# Replacements in an antibody Fv against a Bacillus general stress protein

The target was a general stress protein from Bacillus, possibly a single domain of it. The site spanned a set of strands bearing hydrophobic and charged side chains, together with a neighbouring charged helix.

Target sequence: MNRAESIKIGEKSMTLKNLIELYRLCRSAQHQLYICTKKTMCKIKDLLELEMFRMSNREKECLIVIEGKEAETLIRKAKSIVYQTNVQ

Starting Fv: VH: EVQLQQSGPGLVKPSQTLSLTCAISGDSVNGLIIGWNWIRQSPSRGLEWLGRTYYFKRWYNDYAVSVKSRITINPDTSKNQFSLQLNSVTPEDTAVYYCARHPQGYGETDNGGALDVWGQGTMVTVSS VL: QAVVTQPASVSGSPGQSITISCTGTSSNIGGYDYVSWYQQHPGKAPKLIIYEVSKRPSGISYRFSGSKSGNTASLTISGLQAEDEANYYCSSYASGISFGGGTKVTVL

In silico complex, binder last:
């Protein structure tokens, strides 16, 4: 069964570099990436949608969601990308 | 302040269904990827995670292998509650049952990976 | 399904420090920073005291600290007090939640 796992990230962690790395992580693993705010759930299908989200976002915190069979493993790697922590 | 209030019968006969409810105040059961968990505790087995439900576009469930064939965890958004049903109980299911919240996300401000709010516990005895 | 192991009991005198171990594998404790510790007094629900290996929730005394080395997480209680007498459980998050068997702390 698919799972959904999430990390909450602050405005300072929503850099273009971090978001691109998250997208590439999910794409290479055939998992879906979402960025959620209080009012929106944006499915990130490509880098254009990622940039559109980044340009339009006004929230100080967002929820990064990874959906797929290995979501638990990938969310831990995503935490390492965003917060620069080692996950083995 | 988030609080969890449990309710349900404390005595269940063998082969029947154990049913418990956990009412939530200060949070929403359909909050994005907030884990709503059931845990039980007995003297012989200690703390045992049974499963969880959480919402993202649809309801997801994760159940412990030991009870997967008998367990159902259901949300009720209109009452802001979630429930446990455990079918075909035996005396080995006698335990104190707890509901608990796994907060959304792992991040700078969250208690990620942890059960940060617990219900008061319900002693359930399975006996003739 | 990974099993995490704790000692059955640990004791200390008031004012001393004690350490409770929680040993798992590289697939749970060793590989991830999702170790939590719970305190449980008799007749009460467990209470979260440490999350993400070493972080304390608001309201938890600085006397409680956590650490991890390899596949073993540790909870240290410094300045042991009578009210610290309780059962302590570790947990890890990997495809669900695994609890240790619990450690009874006795204050002599």
């Amino acid at each position: 069964m698919n799972r959904a796992e999430s990390i909450k990230i602050g405005e300072k962690s929503m850099t273009l570099k971090n978001l691109i790395e998250l997208y590439r992580l999910c794409r290479s693993a055939q998992h879906q990436l979402y960025i959620c705010t209080k009012k929106t759930m944006c499915k990130i299908k490509d880098l254009l949608e990622l940039e559109m989200f980044r340009m339009s976002n006004r929230e100080k915190e967002c929820l990064i969601v990874i959906e797929g069979k290995e979501a638990e493993t990938l969310i831990r790697k995503a935490k390492s990308i965003v917060y620069q922590t080692n996950v083995q | 302040e988030v609080q969890l209030q449990q309710s349900g019968p404390g005595l269940v006969k063998p082969s029947q269904t154990l049913s418990l409810t956990c009412a939530i105040s200060g949070d929403s059961v359909n909050g994005l990827i907030i884990g709503w968990n059931w845990i039980r505790q007995s003297p012989s087995r200690g703390l045992e995670w049974l499963g969880r439900t959480y919402y993202f576009k649809r309801w997801y469930n994760d159940y412990a292998v030991s009870v997967k064939s008998r367990i159902t965890i259901n949300p009720d958004t209109s009452k802001n509650q979630f429930s446990l049903q455990l079918n075909s109980v035996t005396p080995e299911d006698t335990a104190v049952y707890y509901c608990a919240r796994h907060p959304q996300g792992y991040g700078e401000t969250d208690n990620g990976g942890a059960l940060d709010v617990w219900g008061q516990g319900t002693m359930v005895t399975v006996s003739s | 399904q990974a099993v995490v192991t704790q000692p059955a009991s640990v004791s200390g005198s008031p004012g001393q420090s004690i350490t409770i171990s929680c040993t798992g594998t590289s697939s749970n404790i060793g590989g991830y920073d999702y170790v939590s510790w719970y305190q449980q007094h008799p007749g009460k629900a467990p209470k979260l005291i440490i999350y993400e290996v070493s972080k304390r929730p608001s309201g938890i005394s600085y006397r409680f600290s956590g650490s991890k080395s390899g596949n073993t997480a540790s909870l240290t209680i410094s300045g042991l007090q009578a009210e610290d007498e309780a059962n302590y459980y570790c947990s890890s998050y990997a495809s669900g939640i695994s609890f240790g068997g619990g450690t009874k702390v006795t204050v002599l």

HC and LC denote the antibody's heavy and light chains, and numbering is sequential along each chain. All structures and effects described here came from computational prediction rather than measurement, and real binding may differ. Each design was built on the best one so far, called the reference, and compared with it.

## 1. LC Y32->K

LC Y32, in CDR-L1, lay against target R76 on the helix. After its replacement with lysine, the Fv was predicted to bind about as before, so the starting design remained the reference. The lysine only grazed target E72 and R76, and hydrogen bonds from other Fv residues to target E61, E72 and R76 disappeared. The ring appeared dispensable.

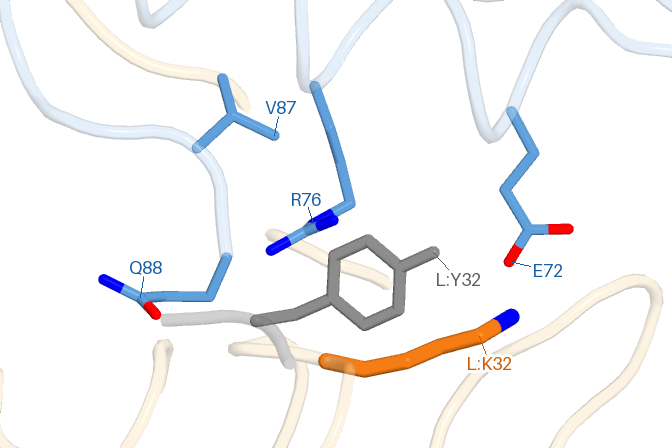
LC Y32->K near target E72 and R76, with the old side chain gray, the new one orange and target residues blue. Each close-up shows one of several predicted models, with close polar atoms joined by dashes; the description keeps to bonds found in a majority of the models.

## 2. HC D110->Y

HC D110, in CDR-H3, packed against target K8 and formed a salt bridge with it. Where tyrosine was introduced, modelled affinity was roughly preserved, and the reference stood. The ring settled against target S6, while HC G105 and Y106 lost backbone hydrogen bonds to that serine and HC T109 lost its bond to target E61. New packing may have offset the polar losses.

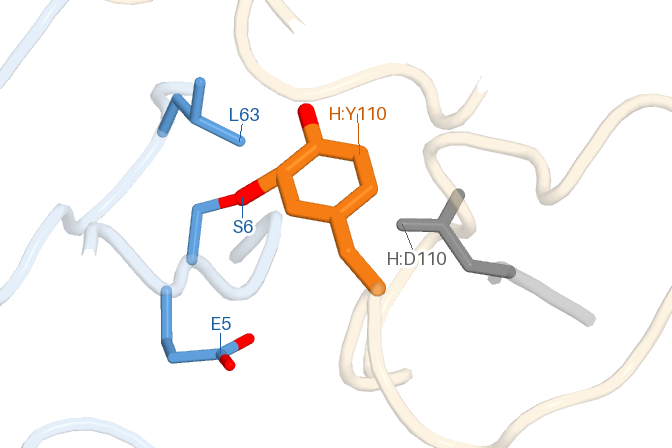
HC D110->Y near target E5, S6 and L63, with the old binder laid onto the new pose.

## 3. LC G31->D/Y93->V/A94->G

LC Y93, in CDR-L3, hydrogen-bonded to target R3 and E5, rested on E72 and made a backbone hydrogen bond to R76. LC G31 and A94 only brushed the target. The predicted effect of this change was a looser hold, and it was dropped. Valine kept only the backbone bond, LC S95 lost its bonds to target E72, and the other new residues added little. Losing the tyrosine's reach and hydroxyl was a plausible cause, though not an isolated one.

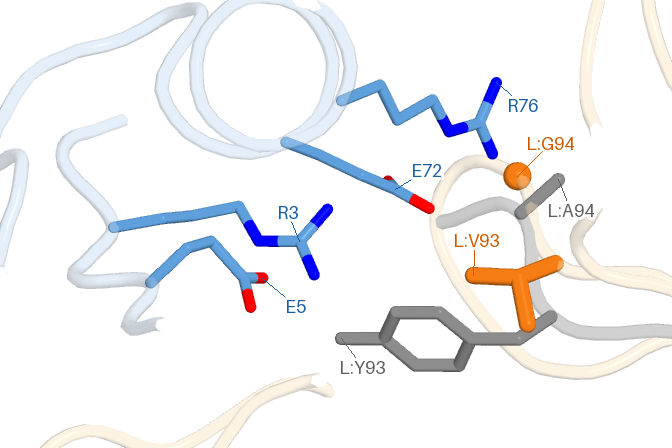
LC Y93->V/A94->G with target R3, E5, E72 and R76.

## 4. HC F56->M/Y106->R/G107->A

HC F56, in CDR-H2, sat on a hydrophobic patch of target A4, Y34, C36, M41 and V65. In CDR-H3, HC Y106 paired its backbone with target S6 and K8 and touched I7 and I75, while HC G107 made only glancing contact. In terms of predicted binding, the set was a large step backward and was discarded. No reliable pose emerged, so new contacts could not be read. Removing both rings may have cost too much packing.

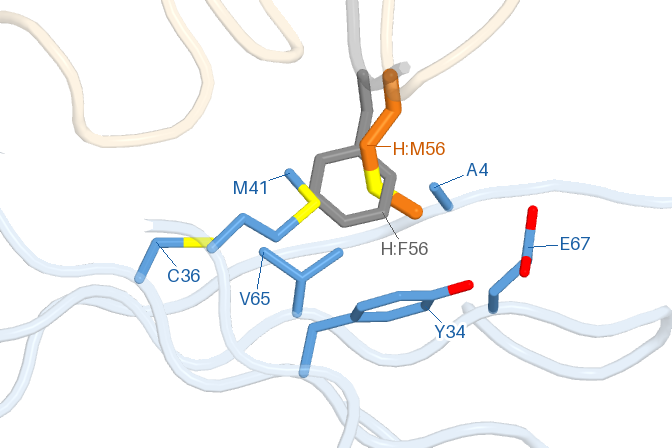
HC F56->M with target A4, Y34, C36, M41 and V65.

## 5. HC K57->R/Y106->F/G113->H

HC K57, in CDR-H2, packed against target Y34 and M41, hydrogen-bonded to that tyrosine and formed a salt bridge with target E67. HC Y106 lay along the target strand from S6 to K8, and HC G113 had no stable contact. Against the target, this variant was predicted to outperform the reference, and it became the new one.

HC F106 occupied a different site, among target T37, K38, E61, C62 and L63, while HC Q104 and G105 gave up earlier contacts. HC R57 kept the packing and salt bridge, and HC H113 grazed target E5. Shedding the hydroxyl may have helped the ring bury itself in the new site, but the replacements could not be credited separately.

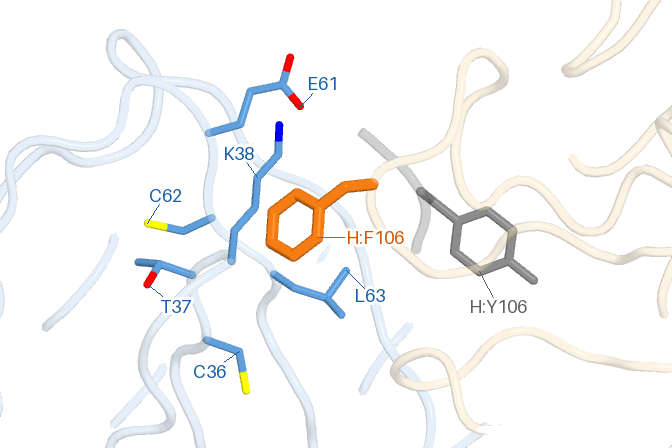
HC Y106->F with target T37, K38, E61, C62 and L63, the old binder laid onto the new pose.

## 6. HC F56->Y/HC F106->L/LC Y34->R

The two HC phenylalanines occupied their separate patches, and LC Y34, in CDR-L1, leaned on target R76 and K79. After these replacements, the Fv was expected to bind far more loosely, and none was kept. The pose was too uncertain to interpret. A hydroxyl in a hydrophobic patch, a lost ring or an arginine facing positive charges could each have contributed.

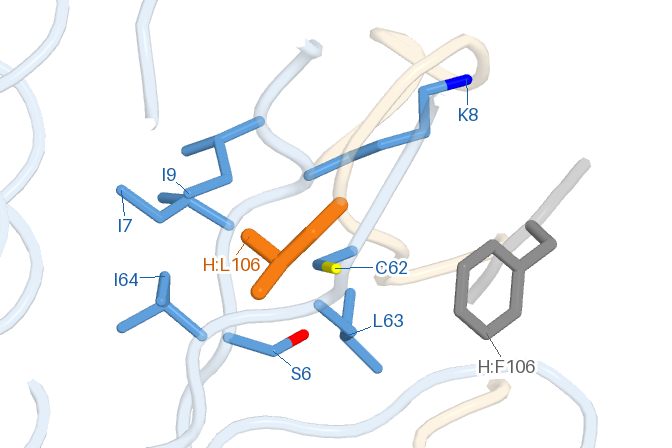
HC F106->L near target K8, C62 and L63, with the variant laid onto the earlier pose.

## 7. HC R57->K/HC G107->S/LC K55->E

HC R57 engaged target Y34, M41 and E67, HC G107 brushed target K8, and LC K55, in CDR-L2, had no steady partner. Where these replacements were made, computed affinity slipped, and the reference stayed. Lysine reproduced the arginine's contacts and added a hydrogen bond to target Y34, while contacts at the other positions were unchanged. Nothing in them explained the loss.

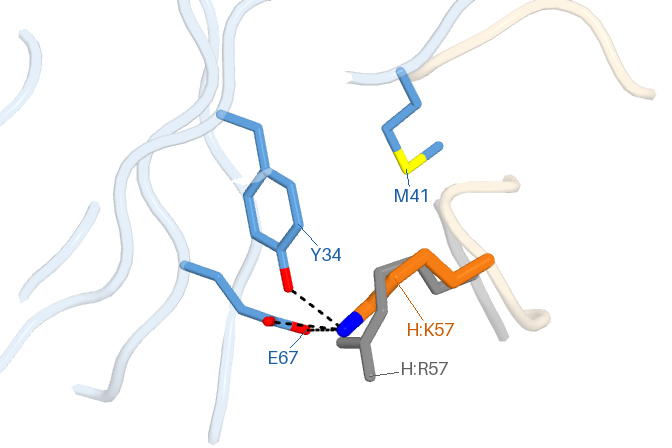
HC R57->K with target Y34, M41 and E67.

## 8. HC Q104->R

HC Q104, in CDR-H3, made a backbone hydrogen bond to target S6. Changing it to arginine left the predicted hold neither clearly tighter nor looser, and glutamine stayed. Arginine merely skimmed target E5, S6 and L63, and the salt bridge from LC E52 to target K79 was lost. Neither lost interaction seemed decisive.

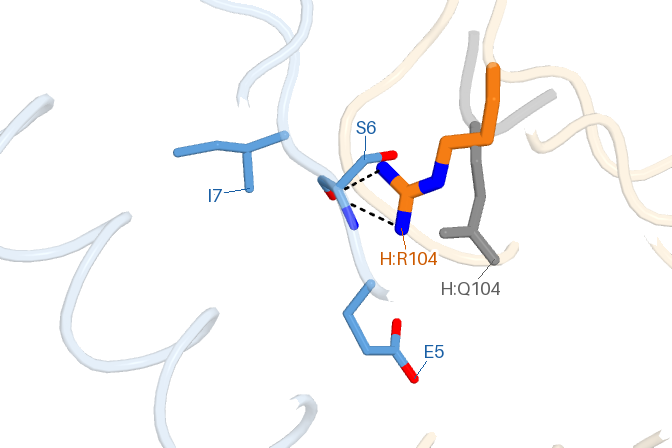
HC Q104->R beside target E5, S6 and I7.

## 9. HC R57->L/Q104->L/F106->S

HC R57 supplied a salt bridge to target E67, HC Q104 bonded to target S6, and HC F106 filled the site around target L63. For modelled binding, this was a long step back from the reference, and it was set aside. No trustworthy pose was found. Leucine cannot form a salt bridge and serine cannot match a ring's surface, so both CDR-H2 and CDR-H3 may have lost purchase.

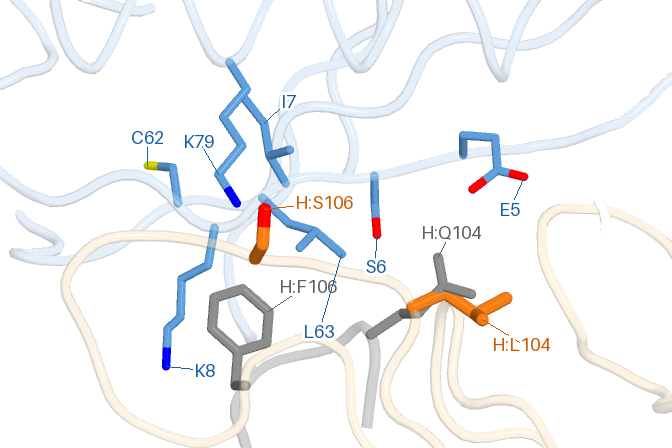
HC Q104->L/F106->S near target S6, K8, C62 and L63, with the variant laid onto the earlier pose.

## 10. HC H102->M/HC G107->N/LC Y32->K

In CDR-H3, HC H102 had no lasting contact and HC G107 grazed target K8. LC Y32 still rested on target R76. This variant performed better against the target in the prediction and became the reference.

HC N107 made a backbone hydrogen bond to target K8, HC H113 gained a hydrogen bond to target E5, and HC M102 found no steady partner. LC K32 formed a salt bridge with target E72 while packing against the like-charged R76. The same lysine had been neutral in design 1, so any benefit from it probably depended on the heavy-chain changes.

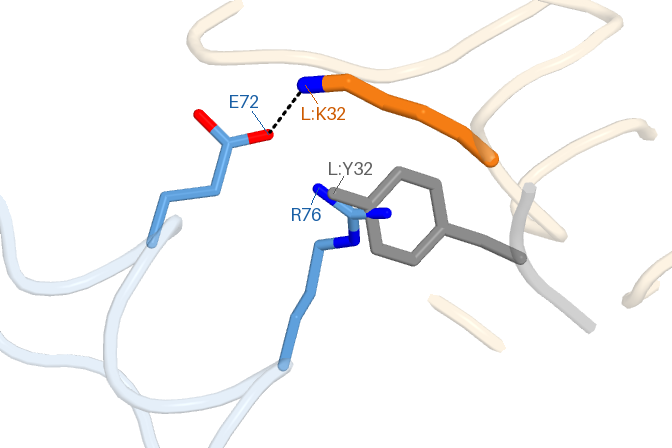
LC Y32->K with target E72 and R76.

## 11. HC N30->D

HC N30, in CDR-H1, made no consistent contact with the target. After replacement with aspartate, the Fv was expected to bind much as before, and the reference was retained. Aspartate also found no partner, suggesting that the added charge lay too far from the interface to matter.

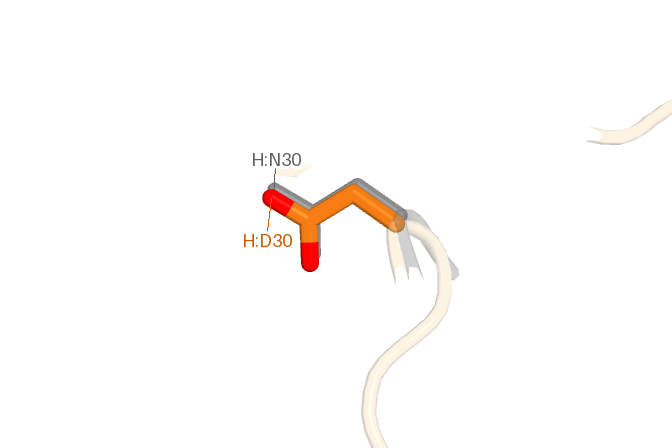
HC N30->D, with no target residue close enough to draw.

## 12. HC P103->A

HC P103 sat in CDR-H3 without a stable target contact. Where alanine took its place, predicted affinity climbed, and this design became the reference. Alanine made no steady contact either, and HC Q104 lost its hydrogen bonds to target S6, so contacts did not account for the gain. Releasing proline's backbone constraint may have let the loop settle more favourably.

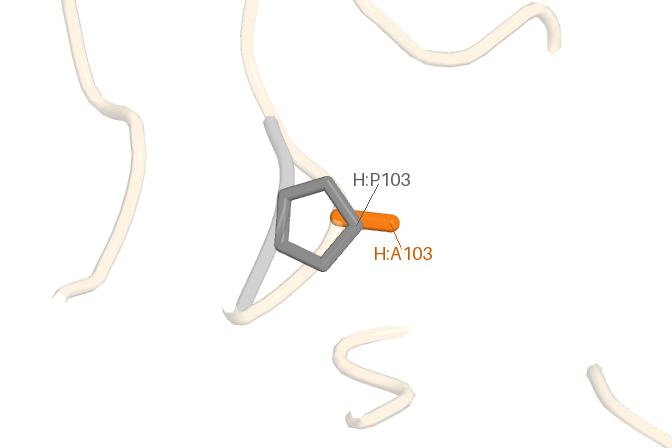
HC P103->A, with no target residue near enough to show.

## 13. HC R57->K/G105->S/F106->L

HC R57 held target Y34, M41 and E67, and HC G105 skimmed target S6, K8 and L63. HC F106 filled its site and by now also made a backbone hydrogen bond to target K8. The computed effect of this change was a much looser hold, and it was rejected. Lysine preserved the arginine's contacts and serine brushed target K8, but leucine retained only target L63. Lost ring packing was the most visible candidate for the decline.

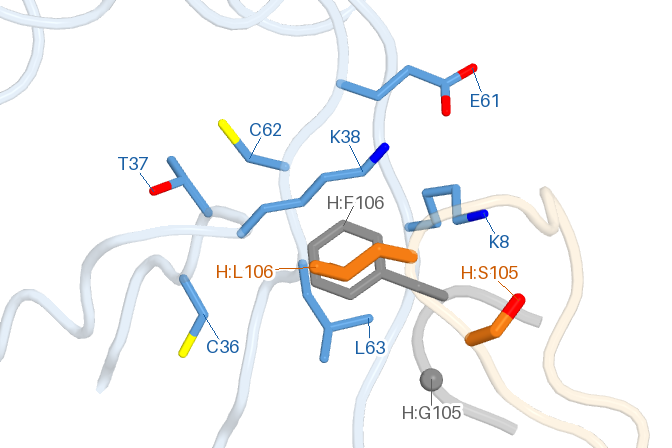
HC G105->S/F106->L with target K8, T37, K38, E61, C62 and L63.

## 14. HC F106->L

HC F106, packed among target T37, K38, E61, C62 and L63, was replaced alone. In terms of predicted binding, leucine was a step backward, and phenylalanine stayed. Leucine made no stable contact, suggesting that this site needed a broad, flat ring as well as hydrophobicity. The loss was smaller than in design 13, so the accompanying replacements there had probably added to it.

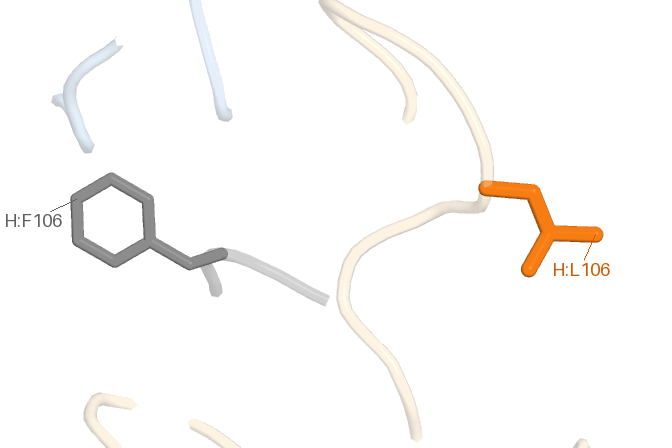
HC F106->L, with the old binder laid onto the new pose and no target residue close enough to draw.

## 15. HC R57->L/HC F106->G/LC Y34->D

HC R57 paired with target E67, and HC F106 lay in the site around target L63. LC Y34 hydrogen-bonded to target E72 and packed against it and R76. Against the target, the variant was predicted to perform far worse than the reference and was dropped.

Leucine kept the packing on target Y34 and M41 but no polar bonds, glycine only grazed target K8, and aspartate lost contact, perhaps repelled by target E72. LC Y93 gained contacts with that glutamate, but LC K32 lost its salt bridge to it. The damage appeared to be spread across both chains.

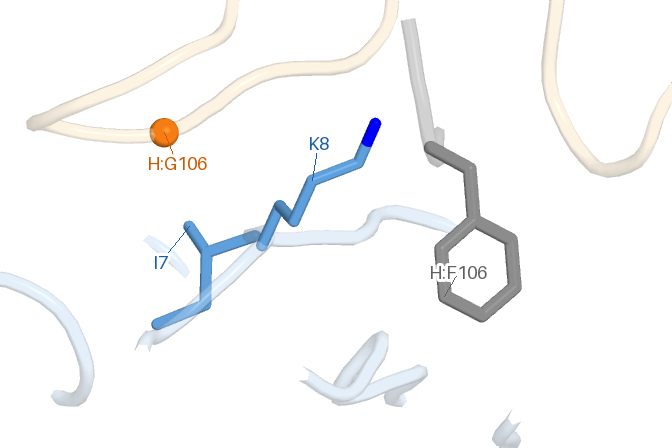
HC F106->G near target I7 and K8, with the old binder laid onto the new pose.

## 16. HC R58->L/HC F106->N/LC Y34->F

HC R58, in CDR-H2, lightly touched target N2, HC F106 occupied its usual site, and LC Y34 engaged target E72 and R76. After these replacements, modelled binding was much looser, and the reference stood. Neither HC L58 nor N106 held a contact. LC F34, lacking the hydroxyl, kept only target R76, against which LC K32 no longer packed. New contacts from HC E108 to target I9 and Y83 apparently could not make up for these losses.

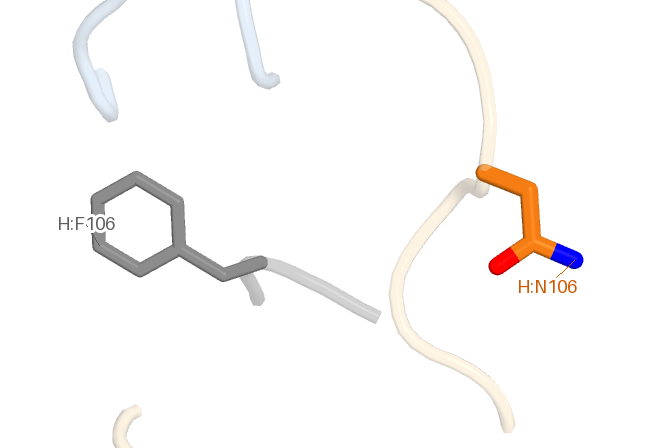
HC F106->N, with the old binder laid onto the new pose and no target residue near enough to show.

## 17. HC F56->D

HC F56 still covered target A4, Y34, C36, M41 and V65. Where aspartate replaced it, predicted affinity fell steeply, and the design was discarded. No dependable pose remained. The likely cause was exchanging a large nonpolar ring for a small charged group on a hydrophobic surface, possibly aggravated by nearby target E67.

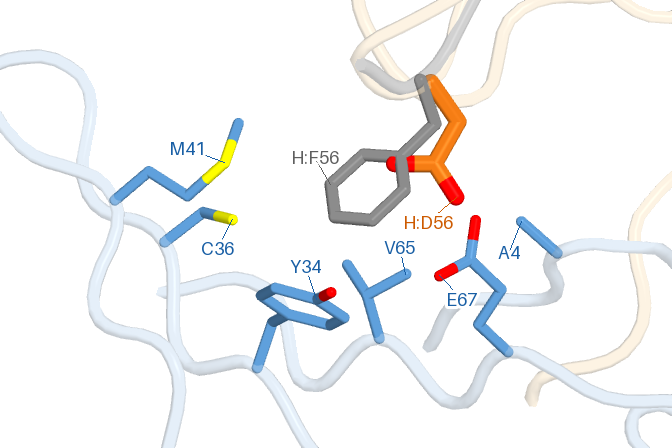
HC F56->D with target A4, Y34, C36, M41, V65 and E67, the variant laid onto the earlier pose.

## 18. HC R57->L/HC F106->I/LC S95->H

HC R57 bonded to target Y34 and E67, HC F106 packed around target L63, and LC S95, in CDR-L3, brushed target R3. The predicted effect of the change was a far looser hold, and it was not carried forward. Histidine gained packing and a hydrogen bond with target R3, and HC L32 reached target M41. However, HC L57 lacked the polar bonds and HC I106 had no steady contact, losses that probably outweighed those gains.

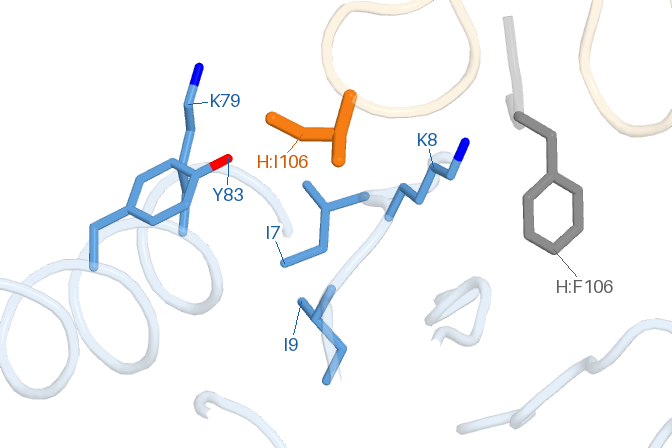
HC F106->I near target I7, K8, I9, K79 and Y83, with the old binder laid onto the new pose.

## The final design

Design 12 was the best overall, with a confidently modelled interface and predicted binding far better than the start. It carried HC K57->R/H102->M/P103->A/Y106->F/G107->N/G113->H and LC Y32->K.

Final Fv: VH: EVQLQQSGPGLVKPSQTLSLTCAISGDSVNGLIIGWNWIRQSPSRGLEWLGRTYYFRRWYNDYAVSVKSRITINPDTSKNQFSLQLNSVTPEDTAVYYCARMAQGFNETDNGHALDVWGQGTMVTVSS VL: QAVVTQPASVSGSPGQSITISCTGTSSNIGGKDYVSWYQQHPGKAPKLIIYEVSKRPSGISYRFSGSKSGNTASLTISGLQAEDEANYYCSSYASGISFGGGTKVTVL

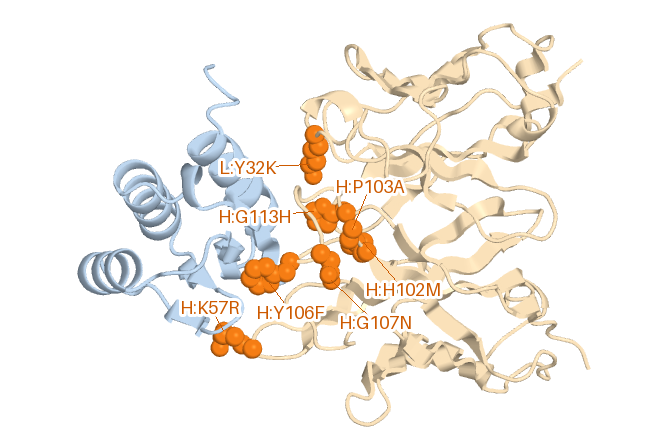
The final complex, with the target pale blue, the binder pale orange and side chains that differ from the start as orange spheres.

## What the target wants from a binder

The predictions favoured phenylalanine at HC 56, on target A4, Y34, C36, M41 and V65, and at HC 106, among target T37, K38, E61, C62 and L63. Single replacements supported both, as well as alanine over proline at HC 103, which had no steady target contact.

Evidence for the surrounding polar contacts came from combined replacements and was less certain. It favoured a long, positive side chain at HC 57 facing target E67, tyrosine at LC 93 for target R3 and E5, and tyrosine at LC 34 for target E72 and R76. HC Y54, Y60 and D62 also engaged the target's N-terminal stretch but were never varied.

Above all, the predictions argued against putting a negative charge at HC 56 or a nonaromatic side chain at HC 106, even a hydrophobic one.